Designing an antibody Fv against Lectin A

The surface that this antibody covers on Lectin A, from Photorhabdus laumondii subsp. laumondii, is made mostly of loops. It mixes nonpolar side chains with exposed backbone groups, small polar residues and negatively charged aspartates. All structures and binding effects described here are predicted by computation, with none measured in an experiment.

Target sequence: MSDWSGSVPANAENGKSTGLILKQGDTISVVAHGWVKYGRDNVEWAAPDGPVPNNPQPSSIATLVAKIANKKFAIGNGVLHKTVPVDGELILLFNDVPGTFGDNSGEFQVEVIIESRYSPLK

Starting Fv: VH: QVQLVQSGAEVKKPGASVKVSCKAFGYTFLDYLVHWVRQAPGQGLEWVGWIAPAIGKKRYAQKFQGRVTMTRDTSISTAYMELSRLRSDDTAVYYCARANPLDPSNYMDYWGQGTMVTVSS VL: DIQMTQSPSSVSASVGDRVTIACQASQSISSYLNWYQQRPGKAPQLLIYKASTLQSGVPSRFSGSGSGTDFTLTINSLQPEDFATYYCQQFISGYVTFGGGTKLEIK

Structure prediction before any mutation:
């Protein structure tokens, strides 16, 4: 059913390449679950939506994001019917501070569906 | 309108501790790292460490490991640096500075005014 | 750990001169090098980040270049307010190193 399913390791600084080549105007849906550790302390855990225990103040750090053509887009626990804004390969990333991925562990489980392909003909 | 405001000057004896505060204004505190950088009189810049307020992740320069603790209070957008077992060569101006945590260069675009810490017997 | 070497440690120059300051890393840091200006008694200010990108509000007479281990800050047509100390800074693997500084003095 999904066009891609796989794991996104928290220690993958360049993210997880899905191999899905998207075009501007395509529509996708993503769902994600799991827990990762973003440090060595017992309280440094994250779900795809962000740190646990949750501080309700907004932040994109330590969340699951999509990266397409070096632009980042929020994913968290999932998005439905998201219109792809630029061309490129879909990369999934645990959005941590560059250079600090070495102490991270665990992975998210993620499924991606391409719901439609944009066609600019005519 | 981005501003970092630090606590006032401190005079301490050797062996004591000091805790410097850095209050953030004009931006979303959770979106940026806070670096601490010091400068002894007549000397260059020396990095002490950073904290990511959103997640509590931190790194300290090896020289300060075991003597420095960086914390924050997200409810008042304030970062703290505590340095213990002070010695005379800890006399310096201590700066806080913010950095975009997601930029690989981690450039420090806004700095606090500095806090003079003097350690004398 | 990564050592950052700045040269020269000081330079005397006149208003209108072109000045070049070098920074060398002990190992490759890609383009992840930043430049700061510090006037006496003041906090440092960001000038250039990622080797060559000017910070907003920085005059166009400042420019940066380089990648890998060798980096250069250039000031074209030096102005009176440019007499300050300049520092380079790297951030690799979550740790920061500053260069030793270059003091730019009026001749």

Binder residues carry the prefix H: or L: for the heavy or light chain, and residues without a prefix belong to the target. Numbering runs sequentially along each chain and follows no antibody scheme.

In the starting model, CDR-H2 places H:Ile55 against Tyr38 and Ile61, and H:Trp50 against Val97 and Thr100. It also forms salt bridges from H:Lys57 to Asp96 and from H:Arg59 to Asp103. CDR-H1 meets Gln57 and Val97, CDR-H3 meets Ile61, Asn95 and Pro98, and L:Phe91 rests on Val97. Each design is compared with the parent sequence, meaning the best one so far.

1. What happens when H:D103K reverses a charge in CDR-H3? The predicted effect is negative, and the parent sequence stays. H:Asp103 only grazes Pro98, and the lysine finds no lasting partner. CDR-H2 gains some contacts, while H:Pro101 loses its packing against Ile61. The reversal may unsettle CDR-H3, though the contacts give no clear cause.

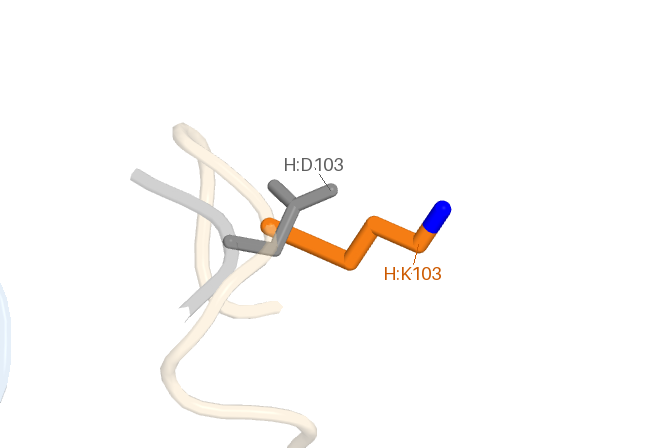
The site of H:D103K has no target residue near enough to draw; in the close-ups, old side chains are gray, new ones orange and target residues blue. The close-ups each come from a single predicted structure, whose polar contacts are dashed; only those that persist from model to model count as bonds in the text.

2. How does the design fare when H:N100D turns an amide in the same loop into an acid? The predicted effect is slightly positive, and the substitution is carried forward. Neither side chain holds a steady contact with the target. Elsewhere, H:Ile55 now touches Ala62 and H:Lys57 lies against Asp96, so the small benefit is probably indirect.

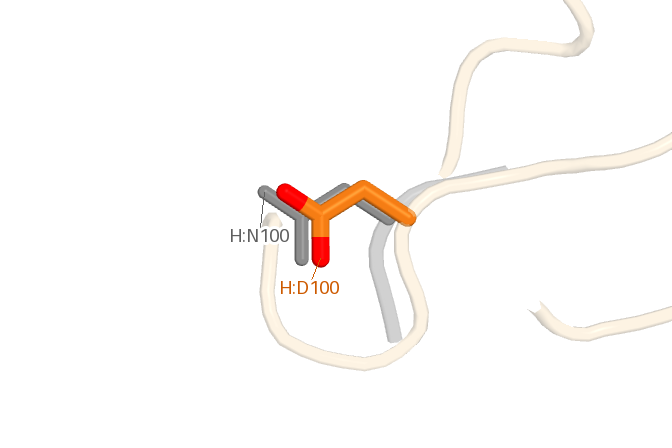
H:N100D is shown with no target residue in drawing range.

3. What comes of placing valines in CDR-H2 and CDR-L3 with H:G56V and L:Y95V? The predicted effect is neutral, and neither is kept. H:Val56 brushes Glu44, as the glycine does, and also Asn54, while L:95 has no stable contact in either form. New hydrogen bonds join the H:Leu30 backbone to Ser59 and H:Arg72 to Asn54. However, H:Leu33 leaves Val97, H:Arg59 leaves Thr100 and H:Lys57 loses its bond to Asn104, so gains and losses may cancel.

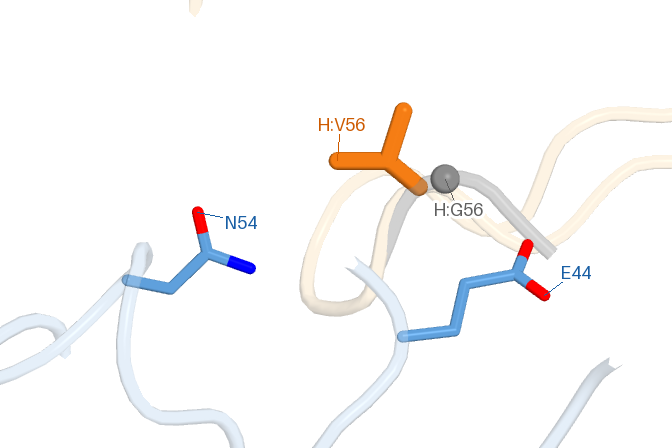
H:G56V appears beside target residues Glu44 and Asn54.

4. What if H:L33V shortens a nonpolar side chain while H:K57Q removes a positive charge? The predicted effect is strongly negative, and both are dropped. In the parent sequence, H:Leu33 covers Val97. H:Lys57 pairs with Asp96 and hydrogen-bonds to the backbones of Tyr38 and Thr100 and the side chains of Thr100 and Asn104. The altered antibody cannot be placed reliably on the target. Glutamine cannot form a salt bridge, which is a plausible cause, but this design does not separate the substitutions.

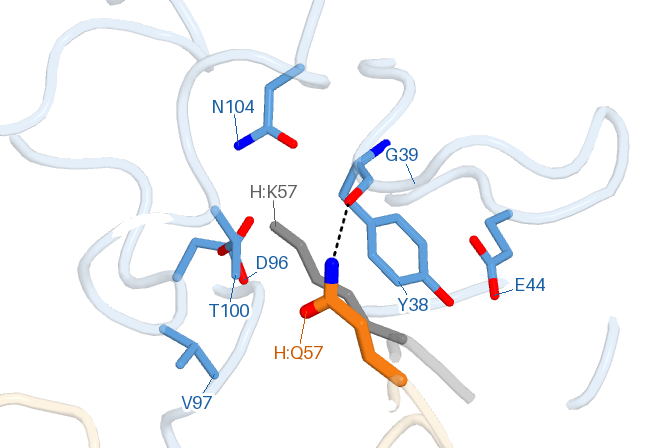
H:K57Q is shown among target residues including Tyr38, Asp96, Thr100 and Asn104.

5. Does adding a methyl group to CDR-H3 through H:S105T make a difference? The predicted effect is negligible, so serine stays. Neither residue engages the target steadily. A backbone hydrogen bond appears between L:Gly94 and Gly99, perhaps offsetting the bonds that H:Lys57 loses to Asn104 and the Thr100 backbone.

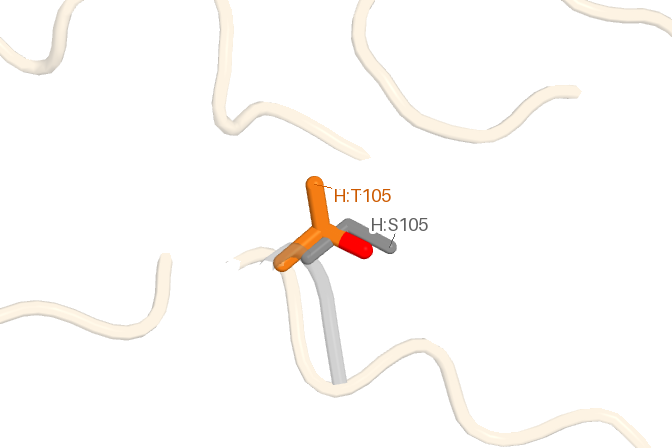
The close-up of H:S105T has no target residue near enough to include.

6. How does H:G56V behave when paired with L:Y95P? This pair has a strongly negative predicted effect and is set aside. The original residues make little or no target contact, yet the new design has no dependable binding geometry. It differs from design 3 only in having proline in place of valine at L:95, which points to the proline. Proline restricts the backbone and lacks an amide hydrogen, so it may distort CDR-L3.

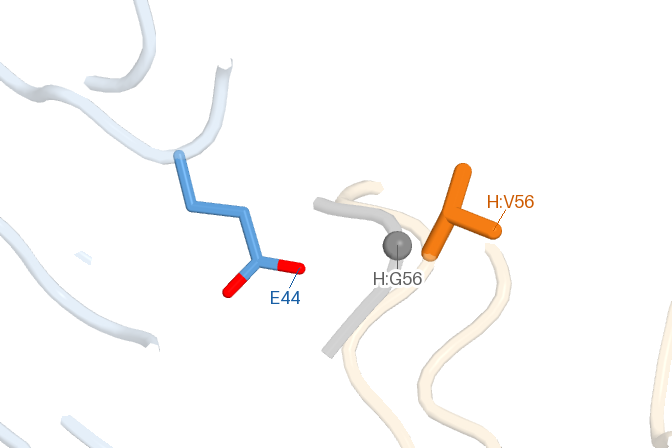
H:G56V is drawn with target residue Glu44.

7. What follows when H:K57Y puts an aromatic ring in place of the lysine? The predicted effect is strongly negative, and lysine remains. No trustworthy bound arrangement emerges, and here a single substitution is responsible. Tyrosine is bulky and uncharged, so it probably cannot replace a flexible, positive side chain that reaches Asp96 and the surrounding hydrogen-bond acceptors. Loss of that charge would also fit design 4.

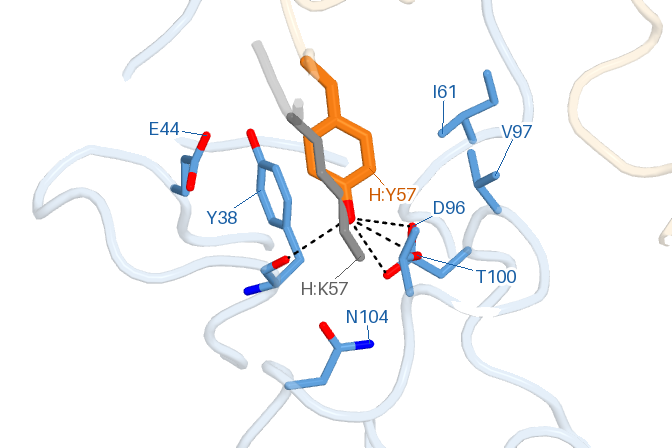
H:K57Y is shown with nearby target residues, among them Tyr38, Asp96, Thr100 and Asn104.

8. What does a large side chain do in CDR-H3 when introduced by H:P101Y? A slightly negative effect is predicted, leaving the parent sequence unchanged. Proline lies against Ile61. Tyrosine keeps that contact, adds Val97 and hydrogen-bonds to Ser60 and Asn95. Meanwhile, its neighbor H:Leu102 trades Asn95 for Lys72, and L:Phe91 comes away from Val97. Making room for the ring may cost more than its new contacts return.

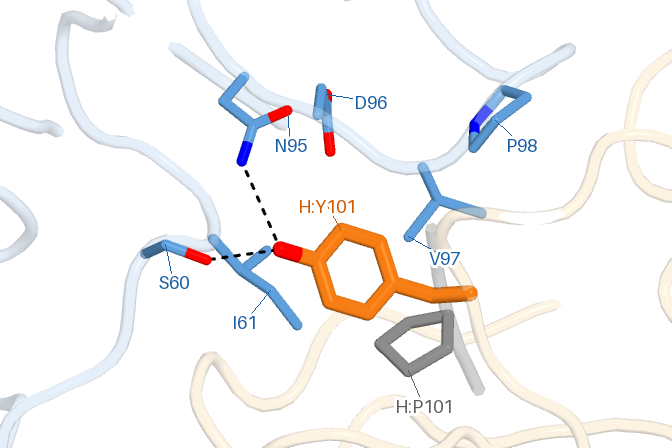
H:P101Y is drawn with target residues including Ser60, Ile61, Asn95 and Val97.

9. What does a small side chain do at the same position, with H:P101A? The predicted effect is strongly positive, and this design becomes the parent sequence. Alanine only skims Ile61, Val97 and Pro98, and L:Phe91 again loses its packing with Val97, so the contacts do not explain the gain. One reading that fits all three residues is that alanine frees the backbone from proline's constraint without bringing tyrosine's bulk.

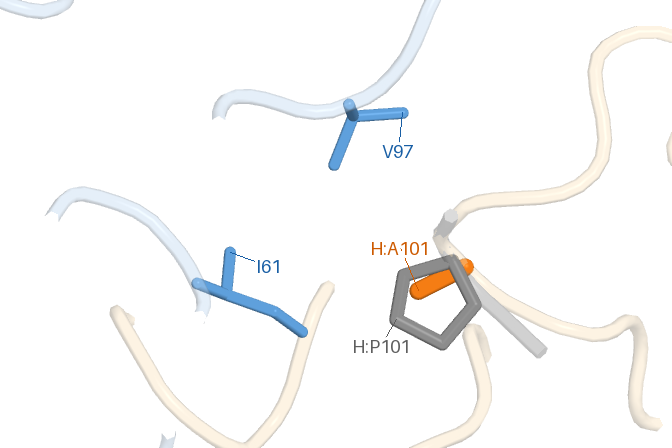
H:P101A appears next to target residues Ile61 and Val97.

10. How does the next position respond to a polar ring, with H:L102H? The predicted effect is negative by a wide margin, and leucine is retained. Leucine fits against both Ile61 and Asn95, whereas histidine keeps only Ile61. Elsewhere, H:Lys58 gains a salt bridge to Asp41, but H:Arg59 comes close to the like-charged Arg40. The flat, polar ring may fit this spot poorly and shift the wider interface.

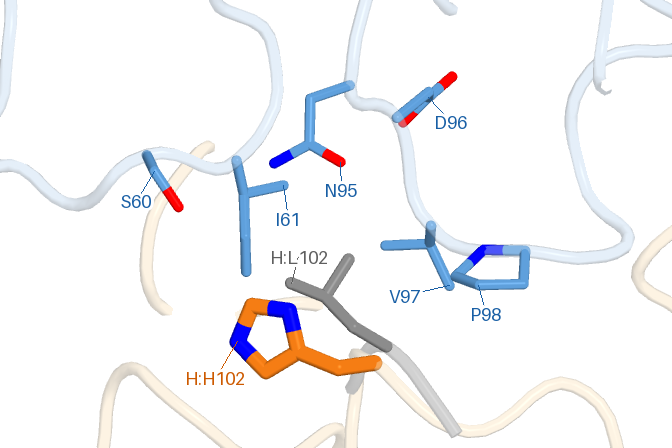
H:L102H is shown with target residues including Ile61, Asn95 and Pro98.

11. What is the result of exchanging two aromatic residues for smaller ones through H:W50N and L:F91I? Together they have a negative predicted effect, and neither is adopted. H:Trp50 covers Val97 and Thr100, and L:Phe91 lightly touches Val97 and Pro98. Neither replacement keeps a steady contact, and H:Ile55 also loses Pro51 and its backbone hydrogen bond to Tyr38. Reduced coverage of the loop around Val97 is a likely reason, though each substitution's share is unknown.

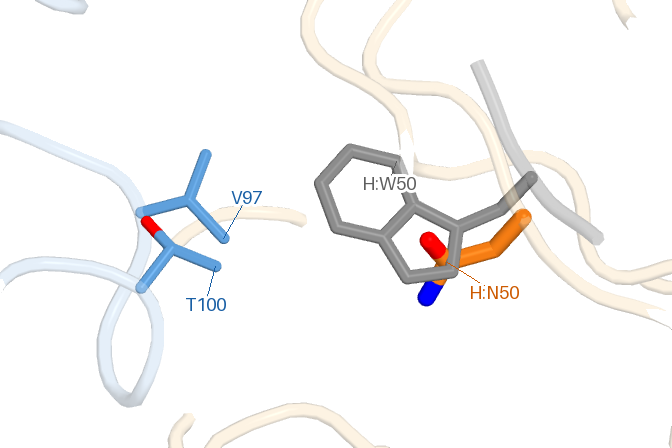
H:W50N is drawn beside target residues Val97 and Thr100.

12. What if H:A52L enlarges a CDR-H2 residue while H:A101P restores the proline? The effect is predicted to be negative, so both alanines stay. Each new side chain presses against Ile61, which the alanines touch lightly or not at all. At the same time, H:Leu33 loses Val97 and H:Lys57 loses its bond to the Tyr38 backbone. The result agrees with the earlier preference for alanine at H:101, but crowding by the leucine could also contribute.

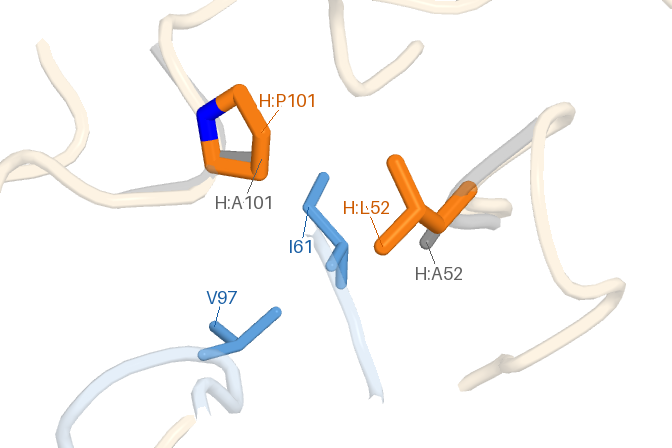
H:A101P and H:A52L are shown with target residues Ile61 and Val97.

13. How do the light-chain substitutions L:S31T and L:F91Y affect the design? Their predicted effect is positive, and both enter the parent sequence. L:31 has no persistent target contact before or after. Where phenylalanine only brushes Val97 and Pro98, L:Tyr91 sits against Pro98 and hydrogen-bonds to its backbone. H:Lys57 gives up its packing with Asp96 and its bond to the Thr100 backbone but keeps the salt bridge. The new hydroxyl is a plausible source of the gain, although neither substitution is tested alone.

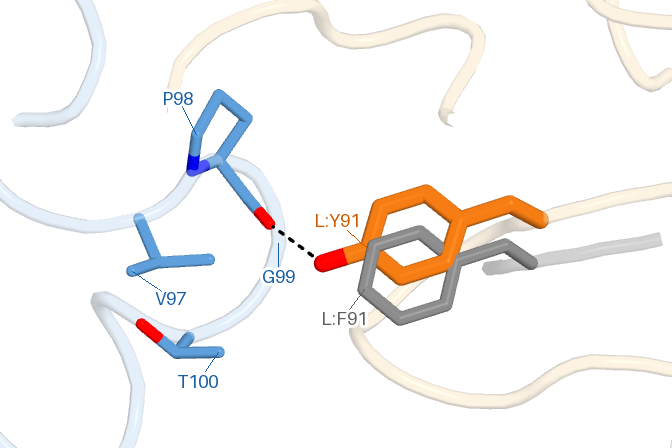
L:F91Y appears alongside target residues Val97, Pro98, Gly99 and Thr100.

14. What happens when H:I55V and H:L102I reshape two nonpolar side chains? The predicted effect is negative, and the parent sequence stands. H:Ile55 nestles among Tyr38, Pro51, Ile61 and Ala62, while the shorter valine keeps only Tyr38 and Ile61 and loses the backbone hydrogen bond to Tyr38. At H:102, isoleucine turns leucine's close fit with Ile61 and Asn95 into glancing contacts. Either change could be responsible, since both loosen the modelled packing.

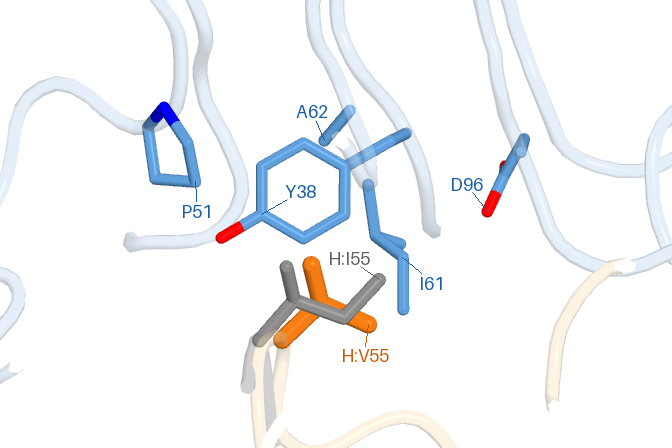
H:I55V is shown with target residues Tyr38, Pro51, Ile61, Ala62 and Asp96.

15. How does histidine compare with arginine in H:R59H? A negative effect is predicted, and arginine is kept. Both residues lie against Thr100, but only arginine forms the salt bridge to Asp103. Histidine is shorter and mostly uncharged at neutral pH, which probably explains the loss. New hydrogen bonds elsewhere, including one between L:Gly94 and Gly99, do not appear to compensate.

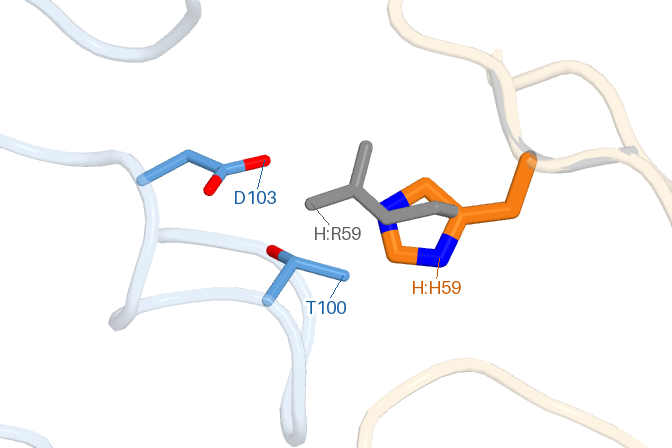
H:R59H is drawn with target residues Thr100 and Asp103.

16. Does moving a side-chain branch through H:I55L change anything? The predicted effect is negative, so isoleucine stays. Leucine still meets Tyr38, Ile61 and Ala62, but it loses Pro51 and the backbone hydrogen bond to Tyr38. Valine loses these same interactions in design 14, which suggests that the site suits isoleucine's particular length and branching.

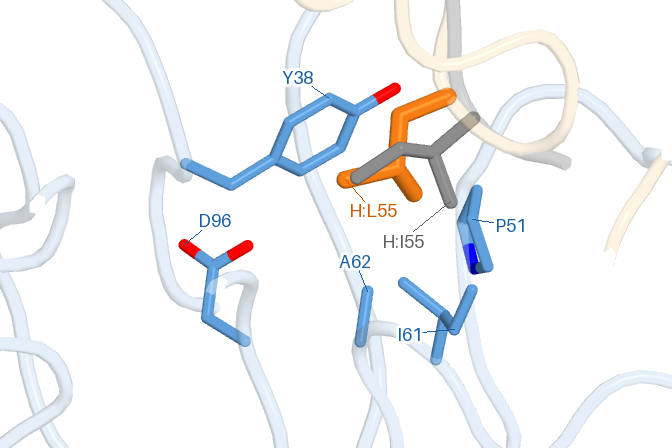
H:I55L appears among target residues Tyr38, Pro51, Ile61, Ala62 and Asp96.

The best design overall is design 13, which carries H:N100D, H:P101A, L:S31T and L:F91Y. It is predicted to be far better than the starting Fv, and its interface is modelled with confidence.

Final Fv: VH: QVQLVQSGAEVKKPGASVKVSCKAFGYTFLDYLVHWVRQAPGQGLEWVGWIAPAIGKKRYAQKFQGRVTMTRDTSISTAYMELSRLRSDDTAVYYCARADALDPSNYMDYWGQGTMVTVSS VL: DIQMTQSPSSVSASVGDRVTIACQASQSISTYLNWYQQRPGKAPQLLIYKASTLQSGVPSRFSGSGSGTDFTLTINSLQPEDFATYYCQQYISGYVTFGGGTKLEIK

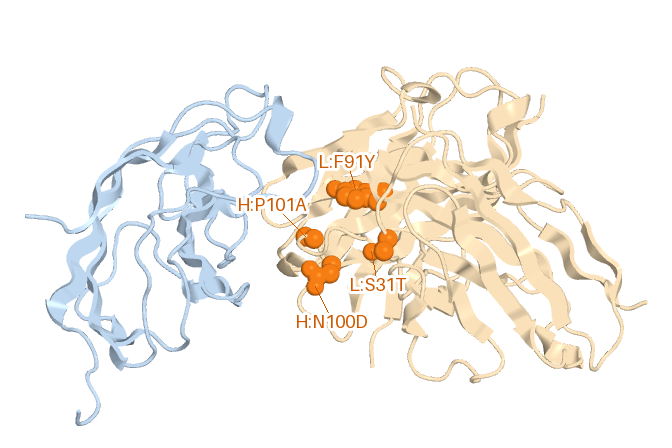
The whole final complex shows the target in pale blue and the binder in pale orange, with side chains that differ from the start as orange spheres.

Against this surface, the predictions favor a CDR-H2 that combines charge with a close nonpolar fit. Long, positive side chains suit the target's aspartates, with H:Lys57 facing Asp96 and H:Arg59 facing Asp103. Isoleucine at H:55 fits among Tyr38, Pro51, Ile61 and Ala62. H:Trp50 and H:Leu33 cover Val97, although the evidence for keeping them comes from paired substitutions.

In CDR-H3, the predictions favor a small alanine at H:101 beside a leucine at H:102 that meets Ile61 and Asn95, with a slight preference for aspartate at H:100. In the light chain, tyrosine at L:91 appears useful because it can both lie against Pro98 and bond to its backbone.

The predictions disfavor removing the positive charge at H:57 or H:59, reshaping H:Ile55, and placing histidine at H:102, proline or tyrosine at H:101, or proline at L:95. Extra contacts alone are a poor guide here, since the favored design keeps its salt bridges and fitted nonpolar side chains while touching the target only lightly at H:101.